# An antibody Fv against a Chloroflexota pentapeptide repeat protein

A tyrosine on a short helix, set between a histidine and a phenylalanine, is the landmark of this site on a pentapeptide repeat-containing protein from Chloroflexota. Near these aromatic rings runs a loop rich in aspartate and glutamate. Nothing here is measured in a lab: the structures are predicted, and each effect is judged from a computed interface score.

Target sequence: MHETDLRGADLNRAFLFNAYLRKADMRGADLYRTNLSEVDLRGTDLRGVDLREADLDKADLDGVKYNERTRWPQGLVHYFTRALLED

Starting design: VH: QVQLVQSGAEVKKPGSSVKVSCKASGYTSTFYLIHWVRQAPGQGLEWIGWINPRNGVTEYNEKFKGKATITADESTNTAYMELSSLRSEDTAVYYCARMEGIKHSTYWGQGTLVTVSS VL: DIQMTQSPSTLSASVGDRVTITCRSSQSLSDSSGNNYLEWYQQKPGKAPKLLIYKGSKLQSGVPARFSGSGSGTEFTLTISSLQPDDFATYYCFQNWNGKPTFGQGTKVEVK

This is the structural model for those sequences.
Amino acid sequence: MHETDLRGADLNRAFLFNAYLRKADMRGADLYRTNLSEVDLRGTDLRGVDLREADLDKADLDGVKYNERTRWPQGLVHYFTRALLED
Amino acid sequence: QVQLVQSGAEVKKPGSSVKVSCKASGYTSTFYLIHWVRQAPGQGLEWIGWINPRNGVTEYNEKFKGKATITADESTNTAYMELSSLRSEDTAVYYCARMEGIKHSTYWGQGTLVTVSS
Amino acid sequence: DIQMTQSPSTLSASVGDRVTITCRSSQSLSDSSGNNYLEWYQQKPGKAPKLLIYKGSKLQSGVPARFSGSGSGTEFTLTISSLQPDDFATYYCFQNWNGKPTFGQGTKVEVK
Repeated sequence: MHETDLRGADLNRAFLFNAYLRKADMRGADLYRTNLSEVDLRGTDLRGVDLREADLDKADLDGVKYNERTRWPQGLVHYFTRALLED
Repeated sequence: QVQLVQSGAEVKKPGSSVKVSCKASGYTSTFYLIHWVRQAPGQGLEWIGWINPRNGVTEYNEKFKGKATITADESTNTAYMELSSLRSEDTAVYYCARMEGIKHSTYWGQGTLVTVSS
Repeated sequence: DIQMTQSPSTLSASVGDRVTITCRSSQSLSDSSGNNYLEWYQQKPGKAPKLLIYKGSKLQSGVPARFSGSGSGTEFTLTISSLQPDDFATYYCFQNWNGKPTFGQGTKVEVK
């Protein structure tokens, strides 16, 4: 069960390649420049997370929660629908 | 596996319009854009625009604003592109492409030839 | 709009040759972390394009290892290390820097 509480975690520039973080609570975490490639993030709570310049290549983001405070890498902003925005 | 099937070839007169469809089947990622790209006979690829089917947001090549209108119906997994006020220089093959920005999978339709002649 | 210029426009080559195609952009396609928002496509007559390289240098699944991409900033290169019969095609660079992508004009690789 990978429902880890990582709220407010400082993971700036961390190397999380291929990690299994399904349904984690990461609200307010700092993931700036974090390597998240091939990470399983399904159902993860990303509200207020800083993902600028993070590597999300081939990650699985199905069912993630996010809001207007979530900061996305360049080039990914257009993929995220307002219908999944949370507070 | 995702497959994109486009509507069949069209022969149109100048001044008319055409609506090309692009239906996806198979498993779909949550986060993708549907692009439209044209290729006139003997010419290169030219980007027309994209739509995010989940929120209806579009972006267009400035050259095609007022010429092309891109829409989508997520409930049927179908995107559409309508070209208005057709002229002979609009004769081209029109492709739809599904591009998944995170997974980097790309899927292309077979192309739809639109011929504009009097 | 970001302009993309390929060179050469046409290239005559033989099986076994090393082929190099260059793409130049009117502005940088690299972010501060070194991500390159540049792709290479292959297209054969009557067929839809096929993705070869993404992020400037990353080989798409199922693409032969003789294809490689390099470069950063405003200049990118596609290399075919030893041309095979299946590689005679037209190649396009494609940028997706700011949500308004553009293609290069294409490079046709044809039999010498």

The binder is an antibody Fv with a heavy chain (HC) and a light chain (LC), numbered sequentially along each chain rather than by an antibody scheme.

In the starting model, HC Phe31 and Leu33 lie against target Tyr79, while HC Trp50 and Asn52 meet target His78. HC Ile102 pairs its backbone with that of target Lys58 and rests among target Ala59, Leu61, Leu76 and Phe80. The light chain covers more polar ground: LC Ser32 and Ser33 hydrogen-bond to target Arg33 and Glu53, LC Lys55 and Lys58 form salt bridges with target Asp57, and LC Tyr37 and Trp97 contact target Gln74.

## CDR-L1 and CDR-H2 at the ends of the target helix

LC Y37F leaves computed binding about where it is in the starting design. LC Tyr37 lies against target Gln74 and hydrogen-bonds to its backbone. Phenylalanine keeps the ring contact but has no hydroxyl for that bond, and elsewhere HC Asn55 picks up a hydrogen bond to target Thr81. The hydroxyl may matter little in this setting, or the new bond may offset its loss. The substitution is not kept.

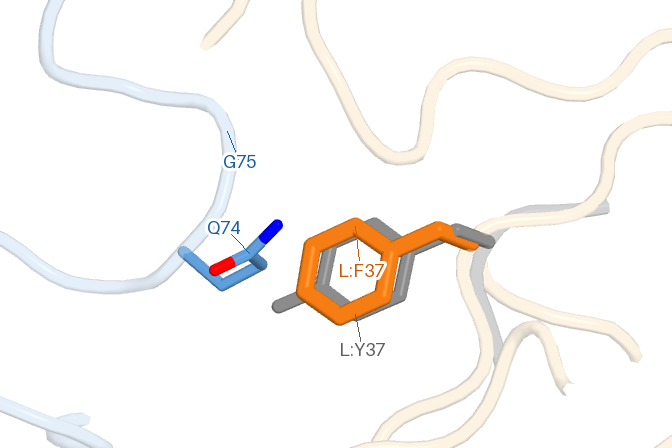
LC Y37F beside target Gln74 and Gly75, with the old side chain in gray, the new one in orange and the target's residues in blue. Dashes in these pictures mark polar contacts in a single prediction; the text follows the consensus of the predictions, so the two can differ.

With HC N55L, in CDR-H2, computed binding goes up. The asparagine touches only target Thr81, whereas leucine lies across target Phe80 and Thr81, and its backbone hydrogen-bonds to target Arg82. Other residues engage too: HC Arg54 bonds to target Tyr66, HC Val57 meets target Arg82, and the backbone of HC Met99 bonds to target Tyr79. LC Ser32 loses its bond to target Arg33. A nonpolar side chain probably suits the edge of the phenylalanine ring better than an amide does, and may help seat the whole loop. This variant becomes the best design so far.

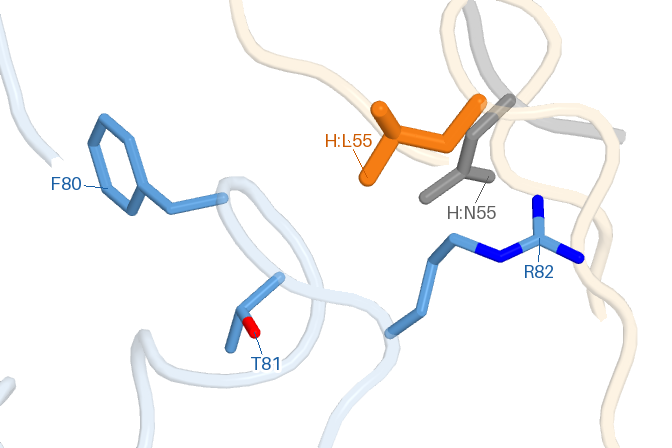
HC N55L with target Phe80, Thr81 and Arg82.

LC Y37F, now made alongside HC Leu55, scores below the best design so far. In this background LC Tyr37 covers target Gln74 and Gly75, while phenylalanine reaches only Gln74. CDR-H2 also gives up its recent contacts with target Tyr66 and Arg82, although HC Thr30 gains a backbone hydrogen bond to target Asp62. Changes so far from the substitution suggest a shift in how the Fv sits, and they show why a neutral result need not transfer between backgrounds. LC Tyr37 stays.

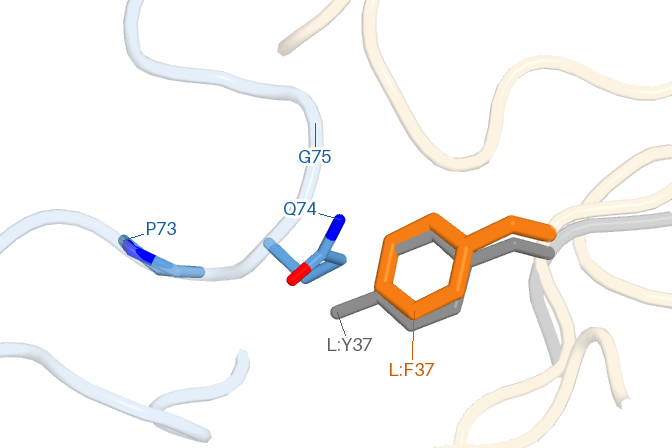
LC Y37F with target Pro73, Gln74 and Gly75.

LC D31P, in CDR-L1, is predicted to be severely damaging. LC Asp31 touches target Glu53, placing like charges close together. The proline variant cannot be positioned reliably on the target, so there are no new contacts to interpret. Proline removes the charge, but it also restricts the backbone and lacks an amide hydrogen, and it may disturb the loop shape that presents LC Ser32 and Ser33. The variant is dropped.

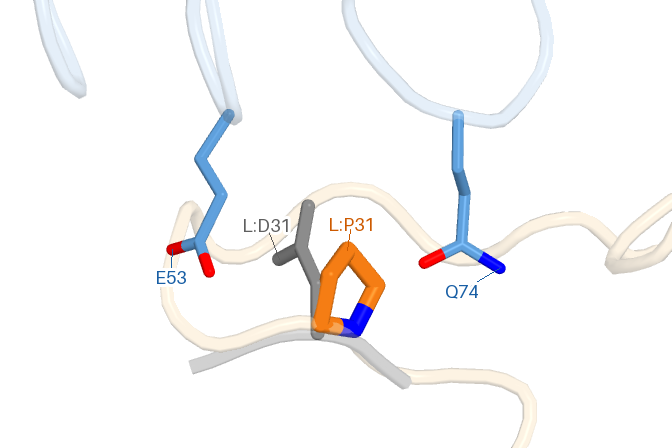
LC D31P, overlaid on the earlier design's pose, with target Glu53 and Gln74.

## CDR-H1 and target Tyr79

Computed binding goes down with HC L33F. The leucine rests on target Tyr79, and the larger phenylalanine reaches target Phe80 as well. Hydrogen bonds appear from HC Thr30 to target Asp62 and Gly63, and from HC His35 to target Tyr79. In CDR-H2, however, HC Asn52 loses its bond to the backbone of target His78, HC Arg54 loses target Tyr66, and HC Leu55 leaves target Thr81. The extra bulk seems to gain local contact at the expense of the neighboring loop, and HC Leu33 is retained.

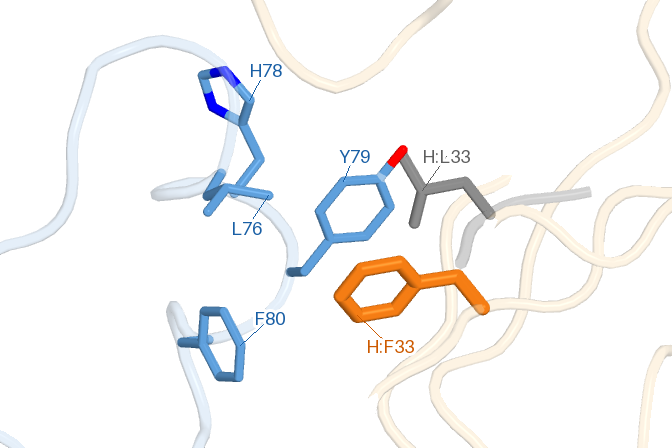
HC L33F with target Leu76, His78, Tyr79 and Phe80.

Next door, HC Y32W is inferior by the score. Tyrosine only grazes target Tyr79, and tryptophan does no more. HC Phe31 gains a contact with target Tyr66 and nothing is seen to be lost, so the contacts do not explain the decline. The design keeps HC Tyr32.

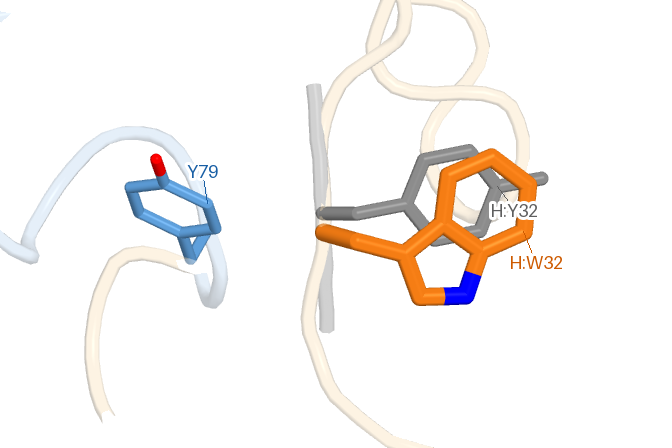
HC Y32W with target Tyr79.

## The light chain and the target's acidic loop

LC K58R, in CDR-L2, is predicted to be tolerated, scoring about level with the best design so far. The lysine forms salt bridges with target Asp55 and Asp57, and arginine makes the same pairings. Either positively charged side chain appears to serve these carboxylates. With no clear gain, the lysine remains.

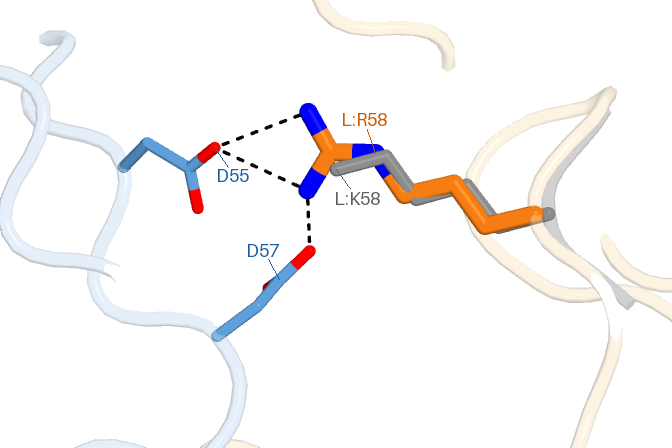
LC K58R with target Asp55 and Asp57.

LC D31E scores above the best design so far. Aspartate holds its negative charge close to that of target Glu53. Glutamate, longer by a methylene group, still touches Glu53 without that close approach of charges, and it extends to target Gln74, lying against it and hydrogen-bonding to its backbone.

The rest of CDR-L1 turns toward the target's main chain. LC Ser33 trades its bonds to target Arg33 and Glu53 for one to the Glu53 backbone, while LC Asn35 and Tyr37 bond to the backbones of target Ala54 and Gly75, respectively. HC Met99 loses its bond to target Tyr79. Since the charge is unchanged, the benefit probably comes from placing it better while sparing the loop the constraint of a proline. LC D31E joins HC N55L in the new best design so far.

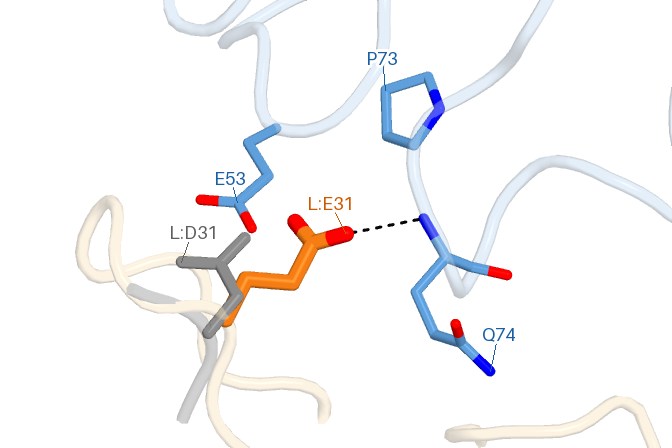
LC D31E with target Glu53, Pro73 and Gln74.

## Along the target helix

HC L33F, repeated with LC Glu31 present, sends computed binding sharply down. Where leucine touches only target Tyr79, phenylalanine spreads over target Leu76, Tyr79 and Phe80. HC Trp50, Ile102 and Lys103 add contacts with target Tyr79, Leu56 and Asp60, respectively. Yet HC Asn52 again loses the backbone of target His78, and HC Arg54 loses both target Tyr66 and the Tyr79 backbone. CDR-H2 hydrogen bonds disappear in both backgrounds, which suggests that the ring pries this loop out of position and that added packing cannot compensate. The substitution is discarded.

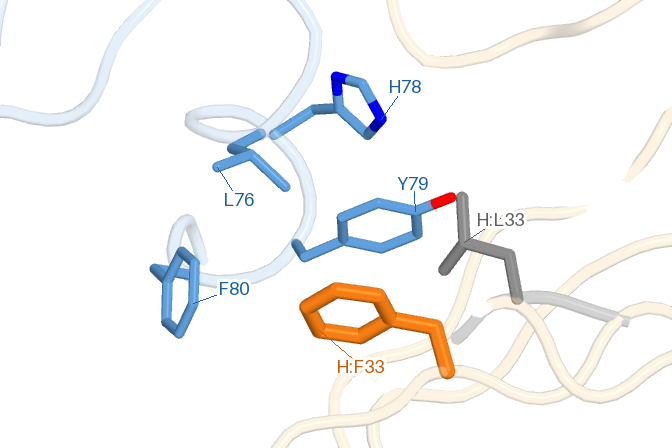
HC L33F among target Leu76, His78, Tyr79 and Phe80.

LC Y37G is predicted to be damaging. The tyrosine now lies over target Gln74 and Gly75 and bonds to the Gly75 backbone, whereas glycine makes no consistent contact. LC Ser33 and Asn35 also lose their bonds to the target's main chain, and HC Ile102 no longer lies against target Lys58. Because target Gly75 has no side chain, it leaves backbone open for a flat ring to cover, and that ring may also brace the rest of CDR-L1. The tyrosine is kept.

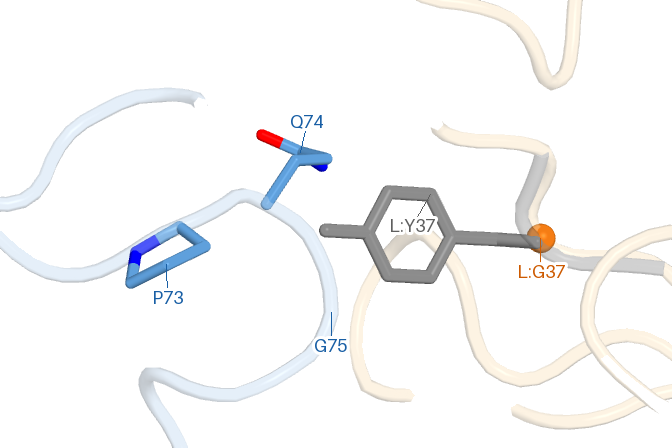
LC Y37G with target Pro73, Gln74 and Gly75.

## CDR-L1 beside target Glu53 to Asp57

Computed binding holds roughly steady with LC S32T. Serine hydrogen-bonds to target Glu53 through both its backbone and its hydroxyl, and threonine does the same. There appears to be room for the added methyl group. LC Tyr37 loses its bond to the backbone of target Gly75 at no evident cost, suggesting that this bond alone is not decisive. The design continues with LC Ser32.

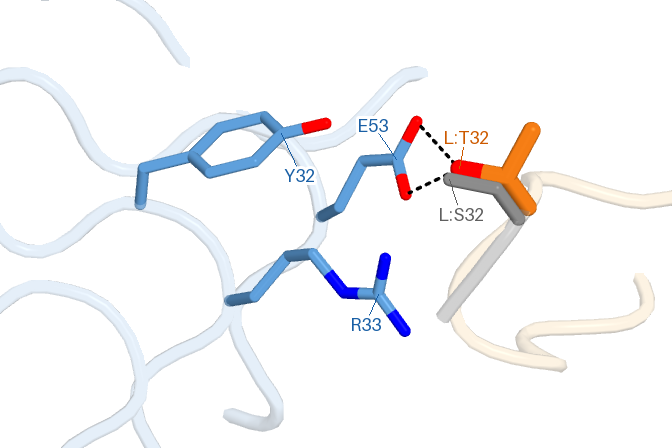
LC S32T with target Tyr32, Arg33 and Glu53.

LC N35E scores below the best design so far. The asparagine hydrogen-bonds to the backbone of target Ala54. Glutamate loses that bond and brings a negative charge close to target Asp55 and Asp57. The bonds from LC Ser33 and Tyr37 to the target's main chain go too, as does the packing of HC Ile102 against target Lys58. Repulsion and the loss of an amide donor are the likely causes. Glutamate finds a partner at LC position 31, but here it faces other carboxylates, and LC Asn35 stays.

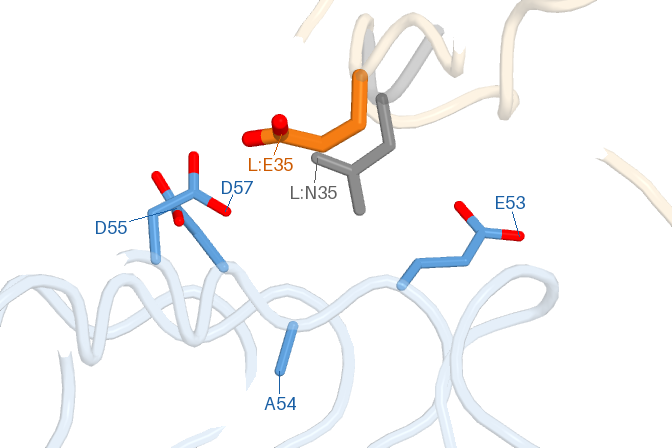
LC N35E with target Glu53, Ala54, Asp55 and Asp57.

## The heavy chain around target Phe80

HC L55N, which restores the starting residue, is inferior by the score. Leucine covers target Phe80 and Thr81 and bonds through its backbone to target Arg82, while asparagine touches only target Ala83. The bond from HC Met99 to target Tyr79 returns, but HC Asn52 and Arg54 lose their hydrogen bonds to the target. This agrees with the forward substitution and supports the idea that leucine helps hold CDR-H2 in place. HC Leu55 is retained.

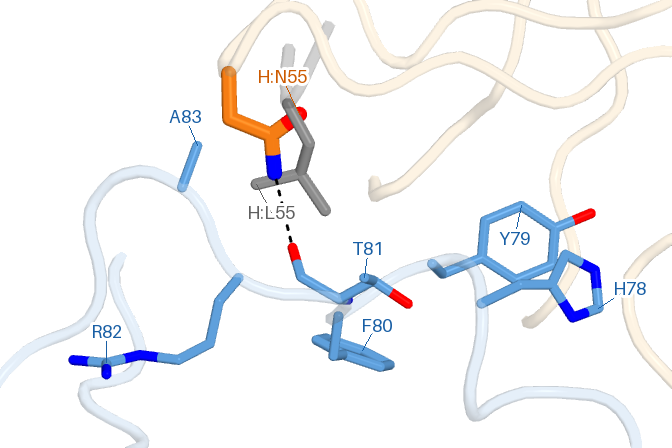
HC L55N with the target stretch from His78 to Ala83.

With HC F31D, in CDR-H1, computed binding goes down. The phenylalanine sits in a hydrophobic cluster formed by target Leu61, Tyr79 and Phe80, of which aspartate reaches only Phe80. HC Leu33 gains contact with target His78, but LC Ser33 and Asn35 lose their bonds to the target's main chain, and LC Lys55 loses a salt bridge to target Asp55. A short carboxylate probably fills this space poorly and is costly to take out of water. The variant is set aside.

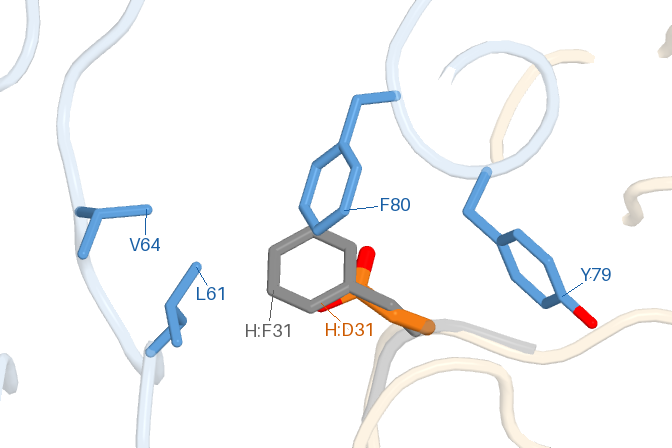
HC F31D with target Leu61, Val64, Tyr79 and Phe80.

At the same position, HC F31R scores below the best design so far. Arginine keeps contact with target Phe80 but leaves target Leu61 and Tyr79 to lie against target Tyr66 and hydrogen-bond to it. HC Arg54 loses its own bonds to target Tyr66 and the Tyr79 backbone, perhaps through competition between the arginines, and LC Tyr37 loses its bond to target Gly75. Since either charge lowers the score, the simplest inference is that this position needs nonpolar packing. HC Phe31 remains.

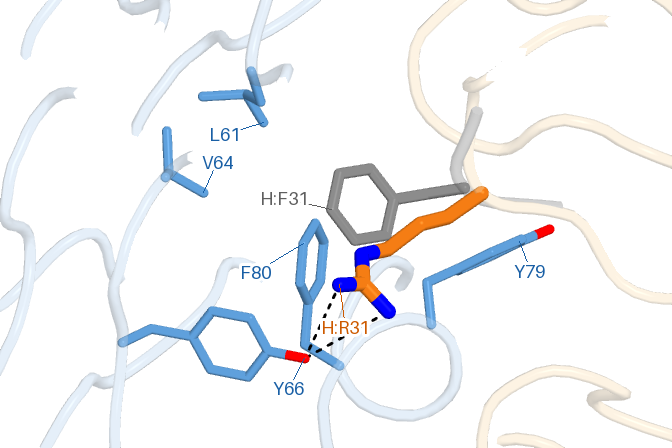
HC F31R with target Leu61, Val64, Tyr66, Tyr79 and Phe80.

## The whole interface

The best design overall carries HC N55L and LC D31E. Its computed binding is far above that of the starting design, and its interface is predicted with moderate confidence.

Final design: VH: QVQLVQSGAEVKKPGSSVKVSCKASGYTSTFYLIHWVRQAPGQGLEWIGWINPRLGVTEYNEKFKGKATITADESTNTAYMELSSLRSEDTAVYYCARMEGIKHSTYWGQGTLVTVSS VL: DIQMTQSPSTLSASVGDRVTITCRSSQSLSESSGNNYLEWYQQKPGKAPKLLIYKGSKLQSGVPARFSGSGSGTEFTLTISSLQPDDFATYYCFQNWNGKPTFGQGTKVEVK

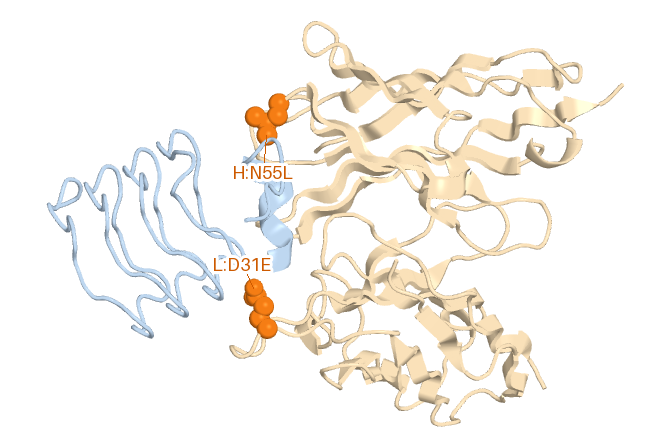
The final complex, with the target in pale blue, the binder in pale orange and the side chains changed by HC N55L and LC D31E as orange spheres.

Around target Leu61, Tyr79 and Phe80, the predictions favor nonpolar side chains of fitting size: phenylalanine at HC 31 and leucine at HC 33 and HC 55. They also favor preserving the hydrogen bonds of HC Asn52 and Arg54, whose loss repeatedly accompanies lower scores. HC Trp50, Ile102 and His104 and LC Lys55 and Trp97 contact the target in both the starting and final models, though no substitution tests them.

Along the acidic loop and the start of the helix, the predictions favor side chains that can reach the target's backbone: glutamate at LC 31, asparagine at LC 35 and tyrosine at LC 37. Serine or threonine serves at LC 32, and lysine or arginine at LC 58.

The predictions disfavor a charge at HC 31, tryptophan at HC 32, phenylalanine at HC 33 and asparagine at HC 55. On the light chain they disfavor proline at position 31, an acid at position 35 and trimming the tyrosine at position 37. Against this target, a substitution tends to score best when it improves its own fit and lets the neighboring residues keep or extend their hydrogen bonds.